# Nanobody mutations against a Bacillota transcriptional regulator

The target is a transcriptional regulator from Bacillota, possibly a single domain of it.

Target sequence: MLDSQLHFLLLRCYNNTSRLVSQRTQKVGLLSGQPKILECLLDQDGRTPKELGLMCALDKSTITSLLAKMERQELVRRVTQDSDRRSVRIYLTDLGREKAYQVIEIFHDVDEMALQGLSQEERGALIQSLQSVLKSLEGITHA

Starting nanobody, numbered sequentially along the chain: QVQLQESGGGLVQAGGSLRLSCAASGNISSFIYIGWYRQAPGKEREFVAAILSRGTTYYADSVKGRFTISRDNAKNTVYLQMNSLKPEDTAVYYCASKALEYWGQGTQVTVSS

Predicted starting complex, target first:
Amino acid sequence: MLDSQLHFLLLRCYNNTSRLVSQRTQKVGLLSGQPKILECLLDQDGRTPKELGLMCALDKSTITSLLAKMERQELVRRVTQDSDRRSVRIYLTDLGREKAYQVIEIFHDVDEMALQGLSQEERGALIQSLQSVLKSLEGITHA
Amino acid sequence: QVQLQESGGGLVQAGGSLRLSCAASGNISSFIYIGWYRQAPGKEREFVAAILSRGTTYYADSVKGRFTISRDNAKNTVYLQMNSLKPEDTAVYYCASKALEYWGQGTQVTVSS
């Protein structure tokens, strides 16, 4: 009964929502991984590449590659510290901010498709339960 | 075709308030977002606030807690309520939409110390 196991449901839900998101973000000119970086920067601009990797659950090599591509696409810009060129912060450009708004609307649409069979009360309970699970997992991985 | 018209600018003392309006000639709900931008003399235009079609709002760090963006679909208008104004808020304010393709002509806001 895999469909009653938490790890299996998380895998299948993630894979299916990721596919739906990718189908839509490709149409607005975004590559895999870029939507997550845009969402993270819209939440809080001026993050370091290391902070983005941690917040967006992406490894260092992936973040480095994606940021280089996003810079060439004029979605982000780098601001260096005066005293240390290796200490950079990443900011959205106006184009990047525009794309991030499109990403937020795509995420909302995919969430609605996933949740359409649930009442508002059921959606609230599901979100609260998932937040509790996430808090438990983060407590272990930080320990 | 959408035309955007800003109004509500003026001179105000530091600590004061103004409300800017962005009236649209077309259906405002057809855009993903409407945003406010500002440009001070000799500076680049900068983002201030945006409201998405579903009502989600975003703010530049420099205005968070002081400015509120809102929308009235019946009047086809977006508002920017600016409280606790500072001299650094002095600029021409523009509303814009759709990859910054649609802009108004701007309204001057001057905050005296």

Every structure and binding effect here is computed, not measured.

## CDR3 and CDR1 at target Asp94 and Glu98

The first candidate is p.Leu100Pro, replacing a CDR3 leucine that rests against target Asp94. Following this mutation, the binder is predicted to bind far less tightly than the starting design, which remains the incumbent. No reliable complex emerges. Proline restricts the backbone and lacks an amide hydrogen, so it may distort the loop.

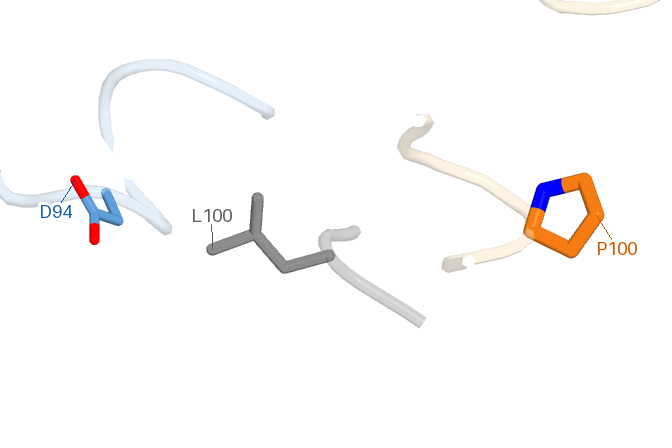
Mutation p.Leu100Pro is overlaid on the earlier pose near target Asp94, with the old side chain gray, the new one orange and target residues blue. Only one of the repeated predictions is pictured each time, with dashes for its possible hydrogen bonds; the description keeps to bonds found in a majority of the models.

Next, p.Tyr33Asp replaces a CDR1 tyrosine that hydrogen-bonds to target Glu98 and lies against both it and target Tyr101. Under this variant, the modelled interaction is strongly disfavoured, and the incumbent stays. The binder cannot be placed with confidence. Aspartate removes a broad ring and could bring negative charge near target Glu98.

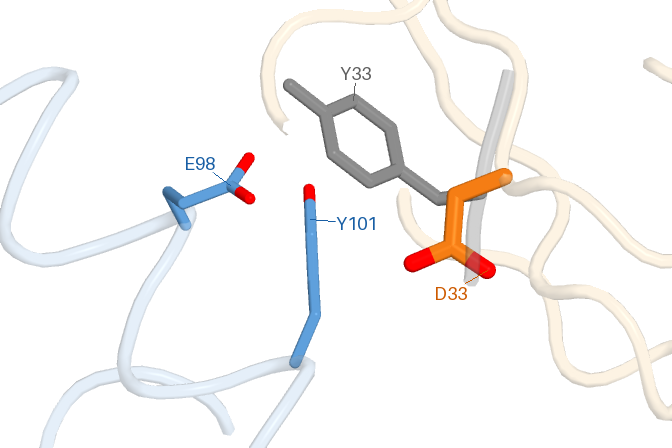
Mutation p.Tyr33Asp is overlaid on the earlier pose beside target Glu98 and Tyr101.

Candidate p.Tyr33Lys puts the opposite charge in place of the same ring, facing target Glu98 and Tyr101. Its predicted result against the target: a large loss in affinity, so Tyr33 stays. Again there is no dependable pose. Since both charges fail, the missing aromatic surface is a likelier cause than repulsion alone.

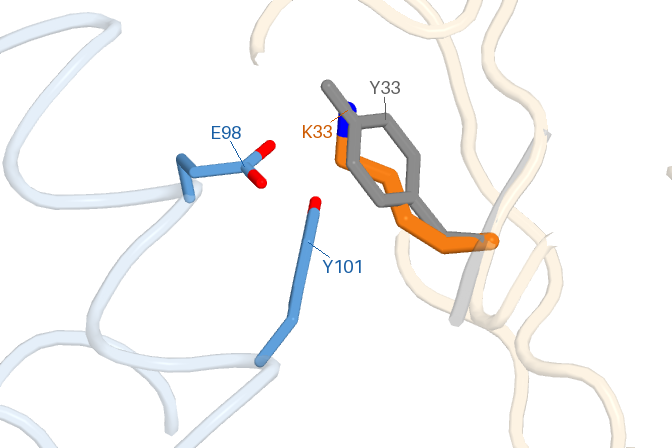
Mutation p.Tyr33Lys is overlaid on the earlier pose beside target Glu98 and Tyr101.

## Around target Tyr101

In p.Ile32Leu + p.Ser53Ala + p.Tyr58Arg, the outgoing isoleucine touches target Tyr101 and Gln102, the serine grazes target Glu105, and the tyrosine meets target Leu42 and Tyr101. Assessed for binding, the variant is predicted to hold much less strongly than the incumbent and is dropped. Its placement is uncertain. A charged arginine may suit that hydrophobic patch poorly, but no mutation is isolated.

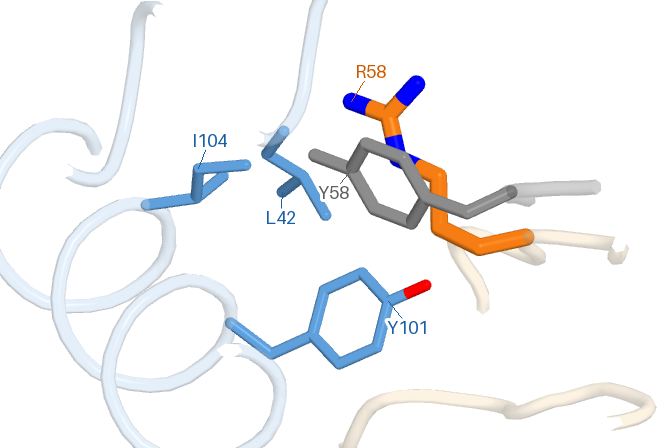
Mutation p.Tyr58Arg is shown with target Leu42, Tyr101 and Ile104.

Candidate p.Ala50Met + p.Tyr58Leu + p.Lys98Asn changes two CDR2 residues that contact target Tyr101, plus a CDR3 lysine that brushes target Glu98. The computed outcome, relative to the incumbent, is a large loss, and none is kept. No trustworthy contacts can be read. Methionine might crowd the space alanine occupies, or leucine might cover less surface than the ring, but the effects cannot be separated.

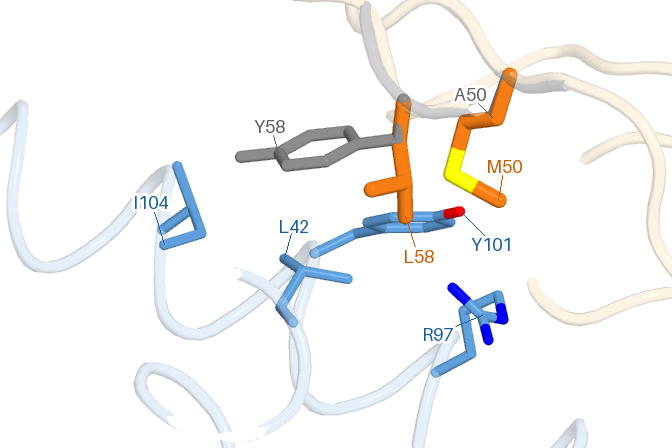
Mutations p.Ala50Met + p.Tyr58Leu are overlaid on the earlier pose near target Leu42, Arg97, Tyr101 and Ile104.

Mutation p.Leu52Phe enlarges a CDR2 leucine nestled against target Tyr101 and Ile104. With it introduced, predicted affinity falls sharply, and Leu52 stays. The complex has no convincing arrangement. Both residues are hydrophobic, so the rigid, bulkier ring probably has the wrong shape for this spot.

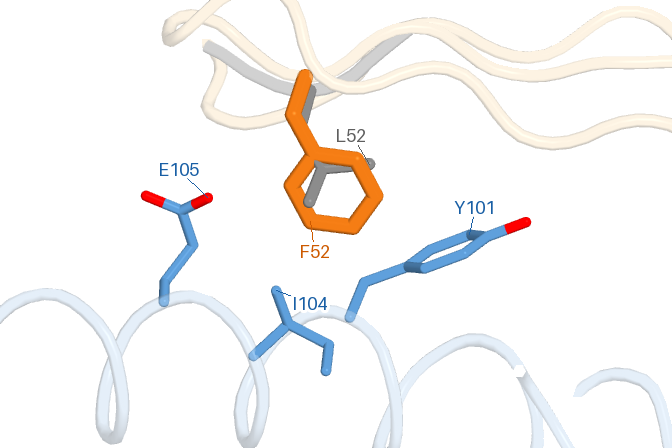
Mutation p.Leu52Phe is overlaid on the earlier pose near target Tyr101, Ile104 and Glu105.

## CDR3 beside target Glu98 and Lys99

Candidate p.Lys98Asp reverses the charge of binder Lys98, which only skims target Glu98. Following this mutation, the binder is expected to bind more tightly, and it becomes the incumbent. Binder Asp98 now sits near the like charge of target Glu98, so the local contact does not explain the gain.

Elsewhere, binder Tyr37, Phe47 and Leu52 gain contacts with target Asp94, Tyr101 and Gln102, respectively. Binder Ile32 and Tyr33 leave target Tyr101, and Tyr33 loses its hydrogen bond to target Glu98. The benefit may come from this reseating.

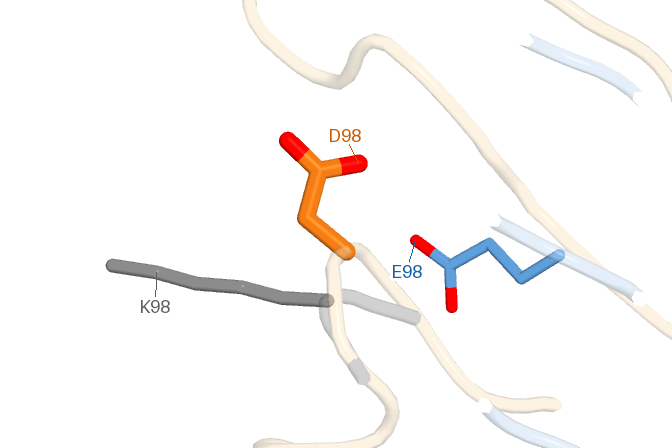
Mutation p.Lys98Asp is shown beside target Glu98, with the old binder overlaid on the new pose.

Mutation p.Asp98Asn neutralises that aspartate near target Glu98 while preserving its size. Under this variant, the predicted interaction is disfavoured, so Asp98 is retained. Asparagine makes only glancing contact with target Glu98. Binder Tyr33 recovers its earlier contacts, Leu52 trades target Gln102 for Ile104, and binder Thr56 loses a hydrogen bond to target Glu105. This partial reversal suggests that aspartate supports a seating that lysine and asparagine do not.

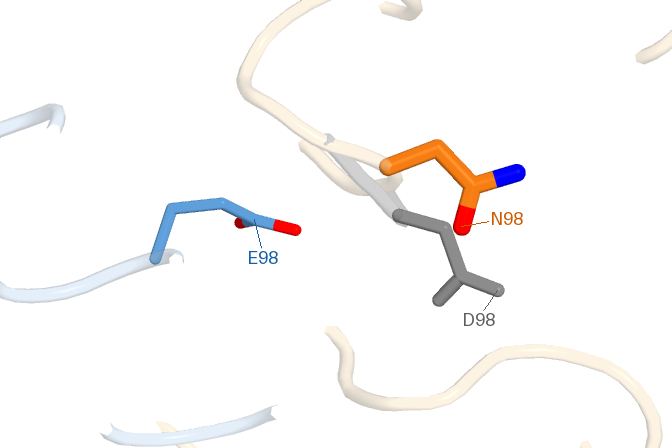
Mutation p.Asp98Asn is shown beside target Glu98, with the old binder overlaid on the new pose.

Candidate p.Ala99Asn alters a CDR3 alanine that has a backbone hydrogen bond to target Glu98. Its computed result against the target: a gain in affinity, making it the incumbent. Binder Asn99 keeps that bond and adds another to target Lys99. The amide offers a polar partner that a methyl group cannot, which plausibly accounts for the gain.

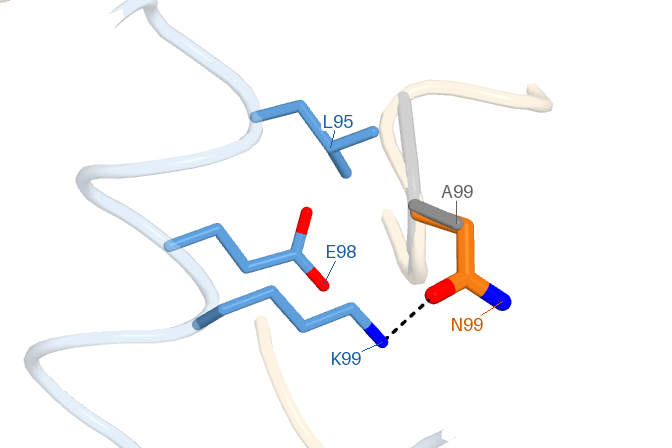
Mutation p.Ala99Asn is shown with target Leu95, Glu98 and Lys99.

## CDR2 at target Glu105 and Asp109, and the neighbouring loops

In p.Ile34Val + p.Arg54Lys + p.Glu101Gly, binder Arg54 starts with a salt bridge to target Asp109, while binder Ile34 and Glu101 have no lasting target contact. When binding is assessed, the variant is predicted to be far weaker than the incumbent and is discarded. No credible pose is available to explain why. Lysine preserves the charge, while valine and glycine might alter the binder's own packing or flexibility.

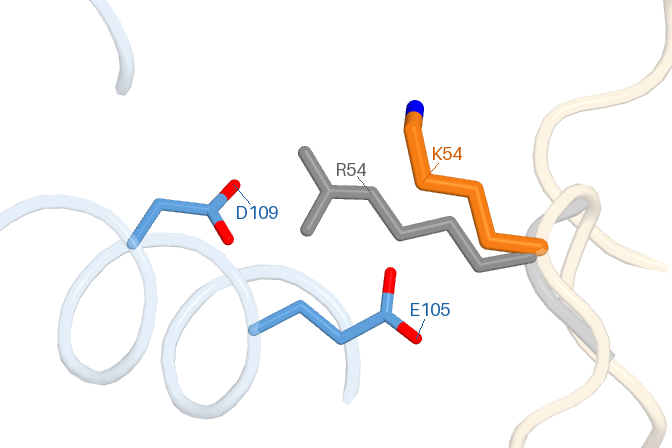
Mutation p.Arg54Lys is overlaid on the earlier pose near target Glu105 and Asp109.

Next is p.Tyr33His + p.Thr56Arg + p.Asn99Arg. Beforehand, the tyrosine leans on target Glu98, the threonine hydrogen-bonds to target Glu105, and the asparagine bonds to target Glu98 and Lys99. The modelled outcome, compared with the incumbent, is a loss, and the set is dropped.

Binder His33 hydrogen-bonds to target Glu98 and touches target Tyr101, and binder Arg54 gains bonds to target Glu105 and His108. However, Arg56 merely grazes target Ile104, and Arg99 keeps only the backbone bond. Binder Ile32, Tyr37 and Phe47 also lose contacts. Together, these losses may outweigh the additions.

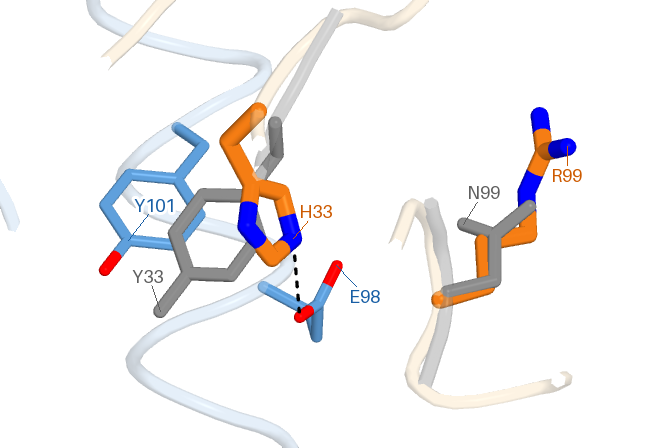
Mutations p.Tyr33His + p.Asn99Arg are shown near target Glu98 and Tyr101, with the old binder overlaid on the new pose.

Candidate p.Leu52Phe + p.Thr56Trp + p.Tyr58Phe replaces a leucine touching target Tyr101 and Glu105, the threonine bonded to target Glu105, and a tyrosine lying on target Tyr101. With these introduced, computed affinity falls steeply, and the incumbent stands. The binding geometry is unresolved. Phe52 is a plausible contributor given its earlier result alone, and tryptophan may add crowding.

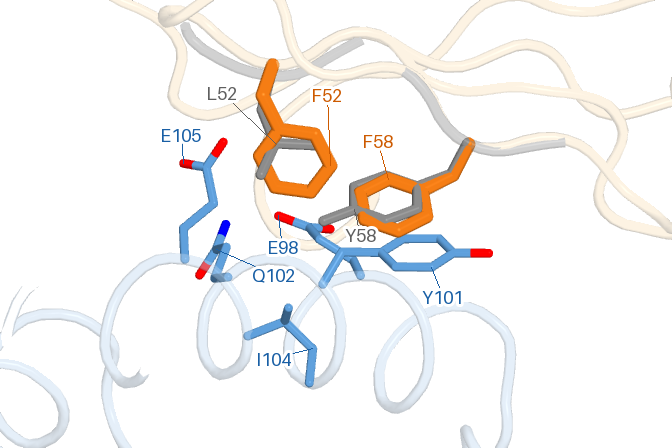
Mutations p.Leu52Phe + p.Tyr58Phe are overlaid on the earlier pose near target Tyr101, Gln102, Ile104 and Glu105.

Candidate p.Arg54Lys + p.Thr56Ser + p.Tyr58Phe changes the binder's partners for target Asp109, Glu105 and Tyr101, respectively. Following these mutations, the binder is predicted to bind more tightly and becomes the incumbent. Lys54 keeps the salt bridge, Ser56 keeps the hydrogen bond, and both now press against target Glu105. Binder Phe58 covers target Tyr101 and Ile104, while binder Leu52 loses contact with that tyrosine. These conservative changes may refine the fit while preserving the polar bonds, though none can take sole credit.

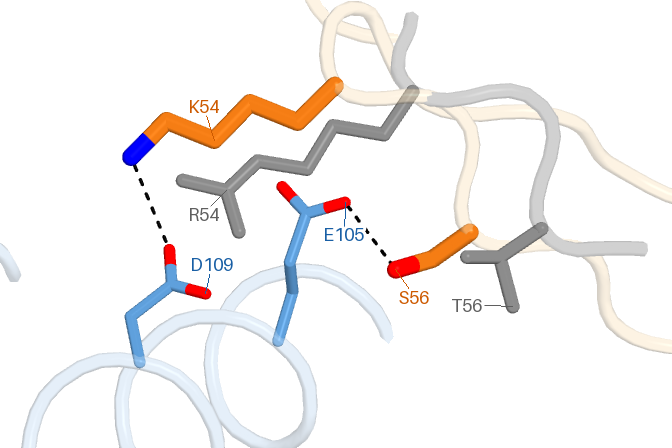
Mutations p.Arg54Lys + p.Thr56Ser are shown with target Glu105 and Asp109.

## Binder Glu101 in CDR3 and Ile32 in CDR1

Mutation p.Glu101Lys reverses a binder charge that has no persistent target partner. Under this variant, the predicted interaction is essentially unaffected, and the incumbent stays. Lysine finds no steady partner either, which probably explains why the charge matters little.

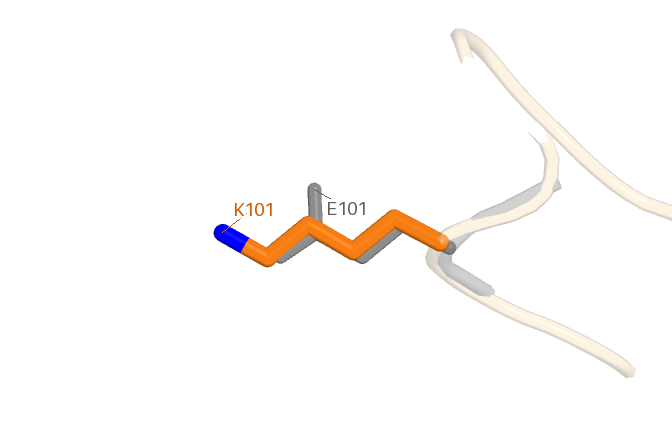
Mutation p.Glu101Lys is shown with no target residue close enough to draw.

Candidate p.Ile32Leu moves the branch point of a side chain resting on target Gln102. Its modelled result against the target: about the same affinity, so Ile32 remains. Leucine only brushes target Gln102, while binder Leu52 regains target Tyr101, perhaps in compensation. This hints that the earlier large loss involving Leu32 owes more to p.Ser53Ala or p.Tyr58Arg, although the background differs.

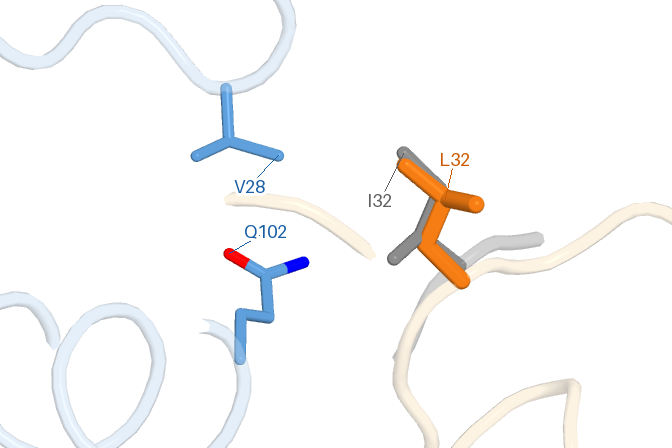
Mutation p.Ile32Leu is shown with target Val28 and Gln102.

## The whole interface

The best design carries p.Arg54Lys + p.Thr56Ser + p.Tyr58Phe + p.Lys98Asp + p.Ala99Asn. It is predicted to bind far better than the start, with moderate confidence in the modelled interface.

Final sequence: QVQLQESGGGLVQAGGSLRLSCAASGNISSFIYIGWYRQAPGKEREFVAAILSKGSTFYADSVKGRFTISRDNAKNTVYLQMNSLKPEDTAVYYCASDNLEYWGQGTQVTVSS

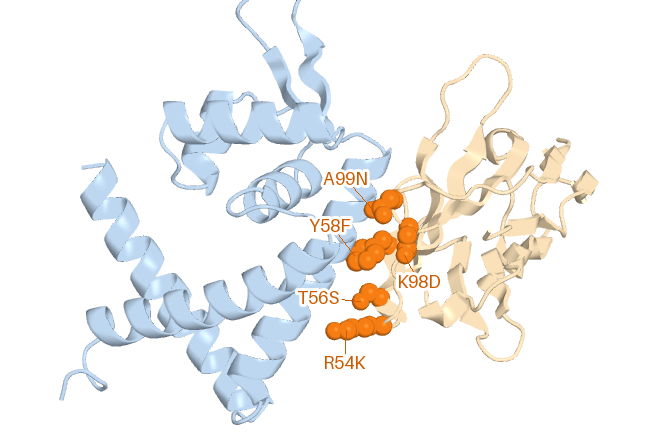
The final complex is shown with the target pale blue, the binder pale orange and the side chains that differ from the start as orange spheres.

The predictions favour a binder that follows the target's helical surface from Asp94 to Asp109. In the middle, they favour aromatic side chains: binder Tyr33 against target Glu98, Phe47 against target Arg97 and Tyr101, and Phe58 against target Tyr101 and Ile104. Aliphatic binder residues Ile32 and Leu52 meet target Gln102.

At one end, the favoured pattern is a positive charge at binder position 54 for target Asp109 and a small hydroxyl side chain at 56 for target Glu105. At the other, binder Tyr37, Arg45 and Leu100 surround target Asp94, with the arginine forming a salt bridge. Binder Asn99 and Leu100 make backbone hydrogen bonds to target Glu98, and the asparagine also bonds to target Lys99. Aspartate is preferred at binder position 98 despite the nearby like charge.

The predictions argue against proline at binder position 100, aspartate or lysine at 33, and phenylalanine at 52. Bulky residues at 56 and non-aromatic ones at 58 also look unfavourable, though that evidence comes only from combined mutations.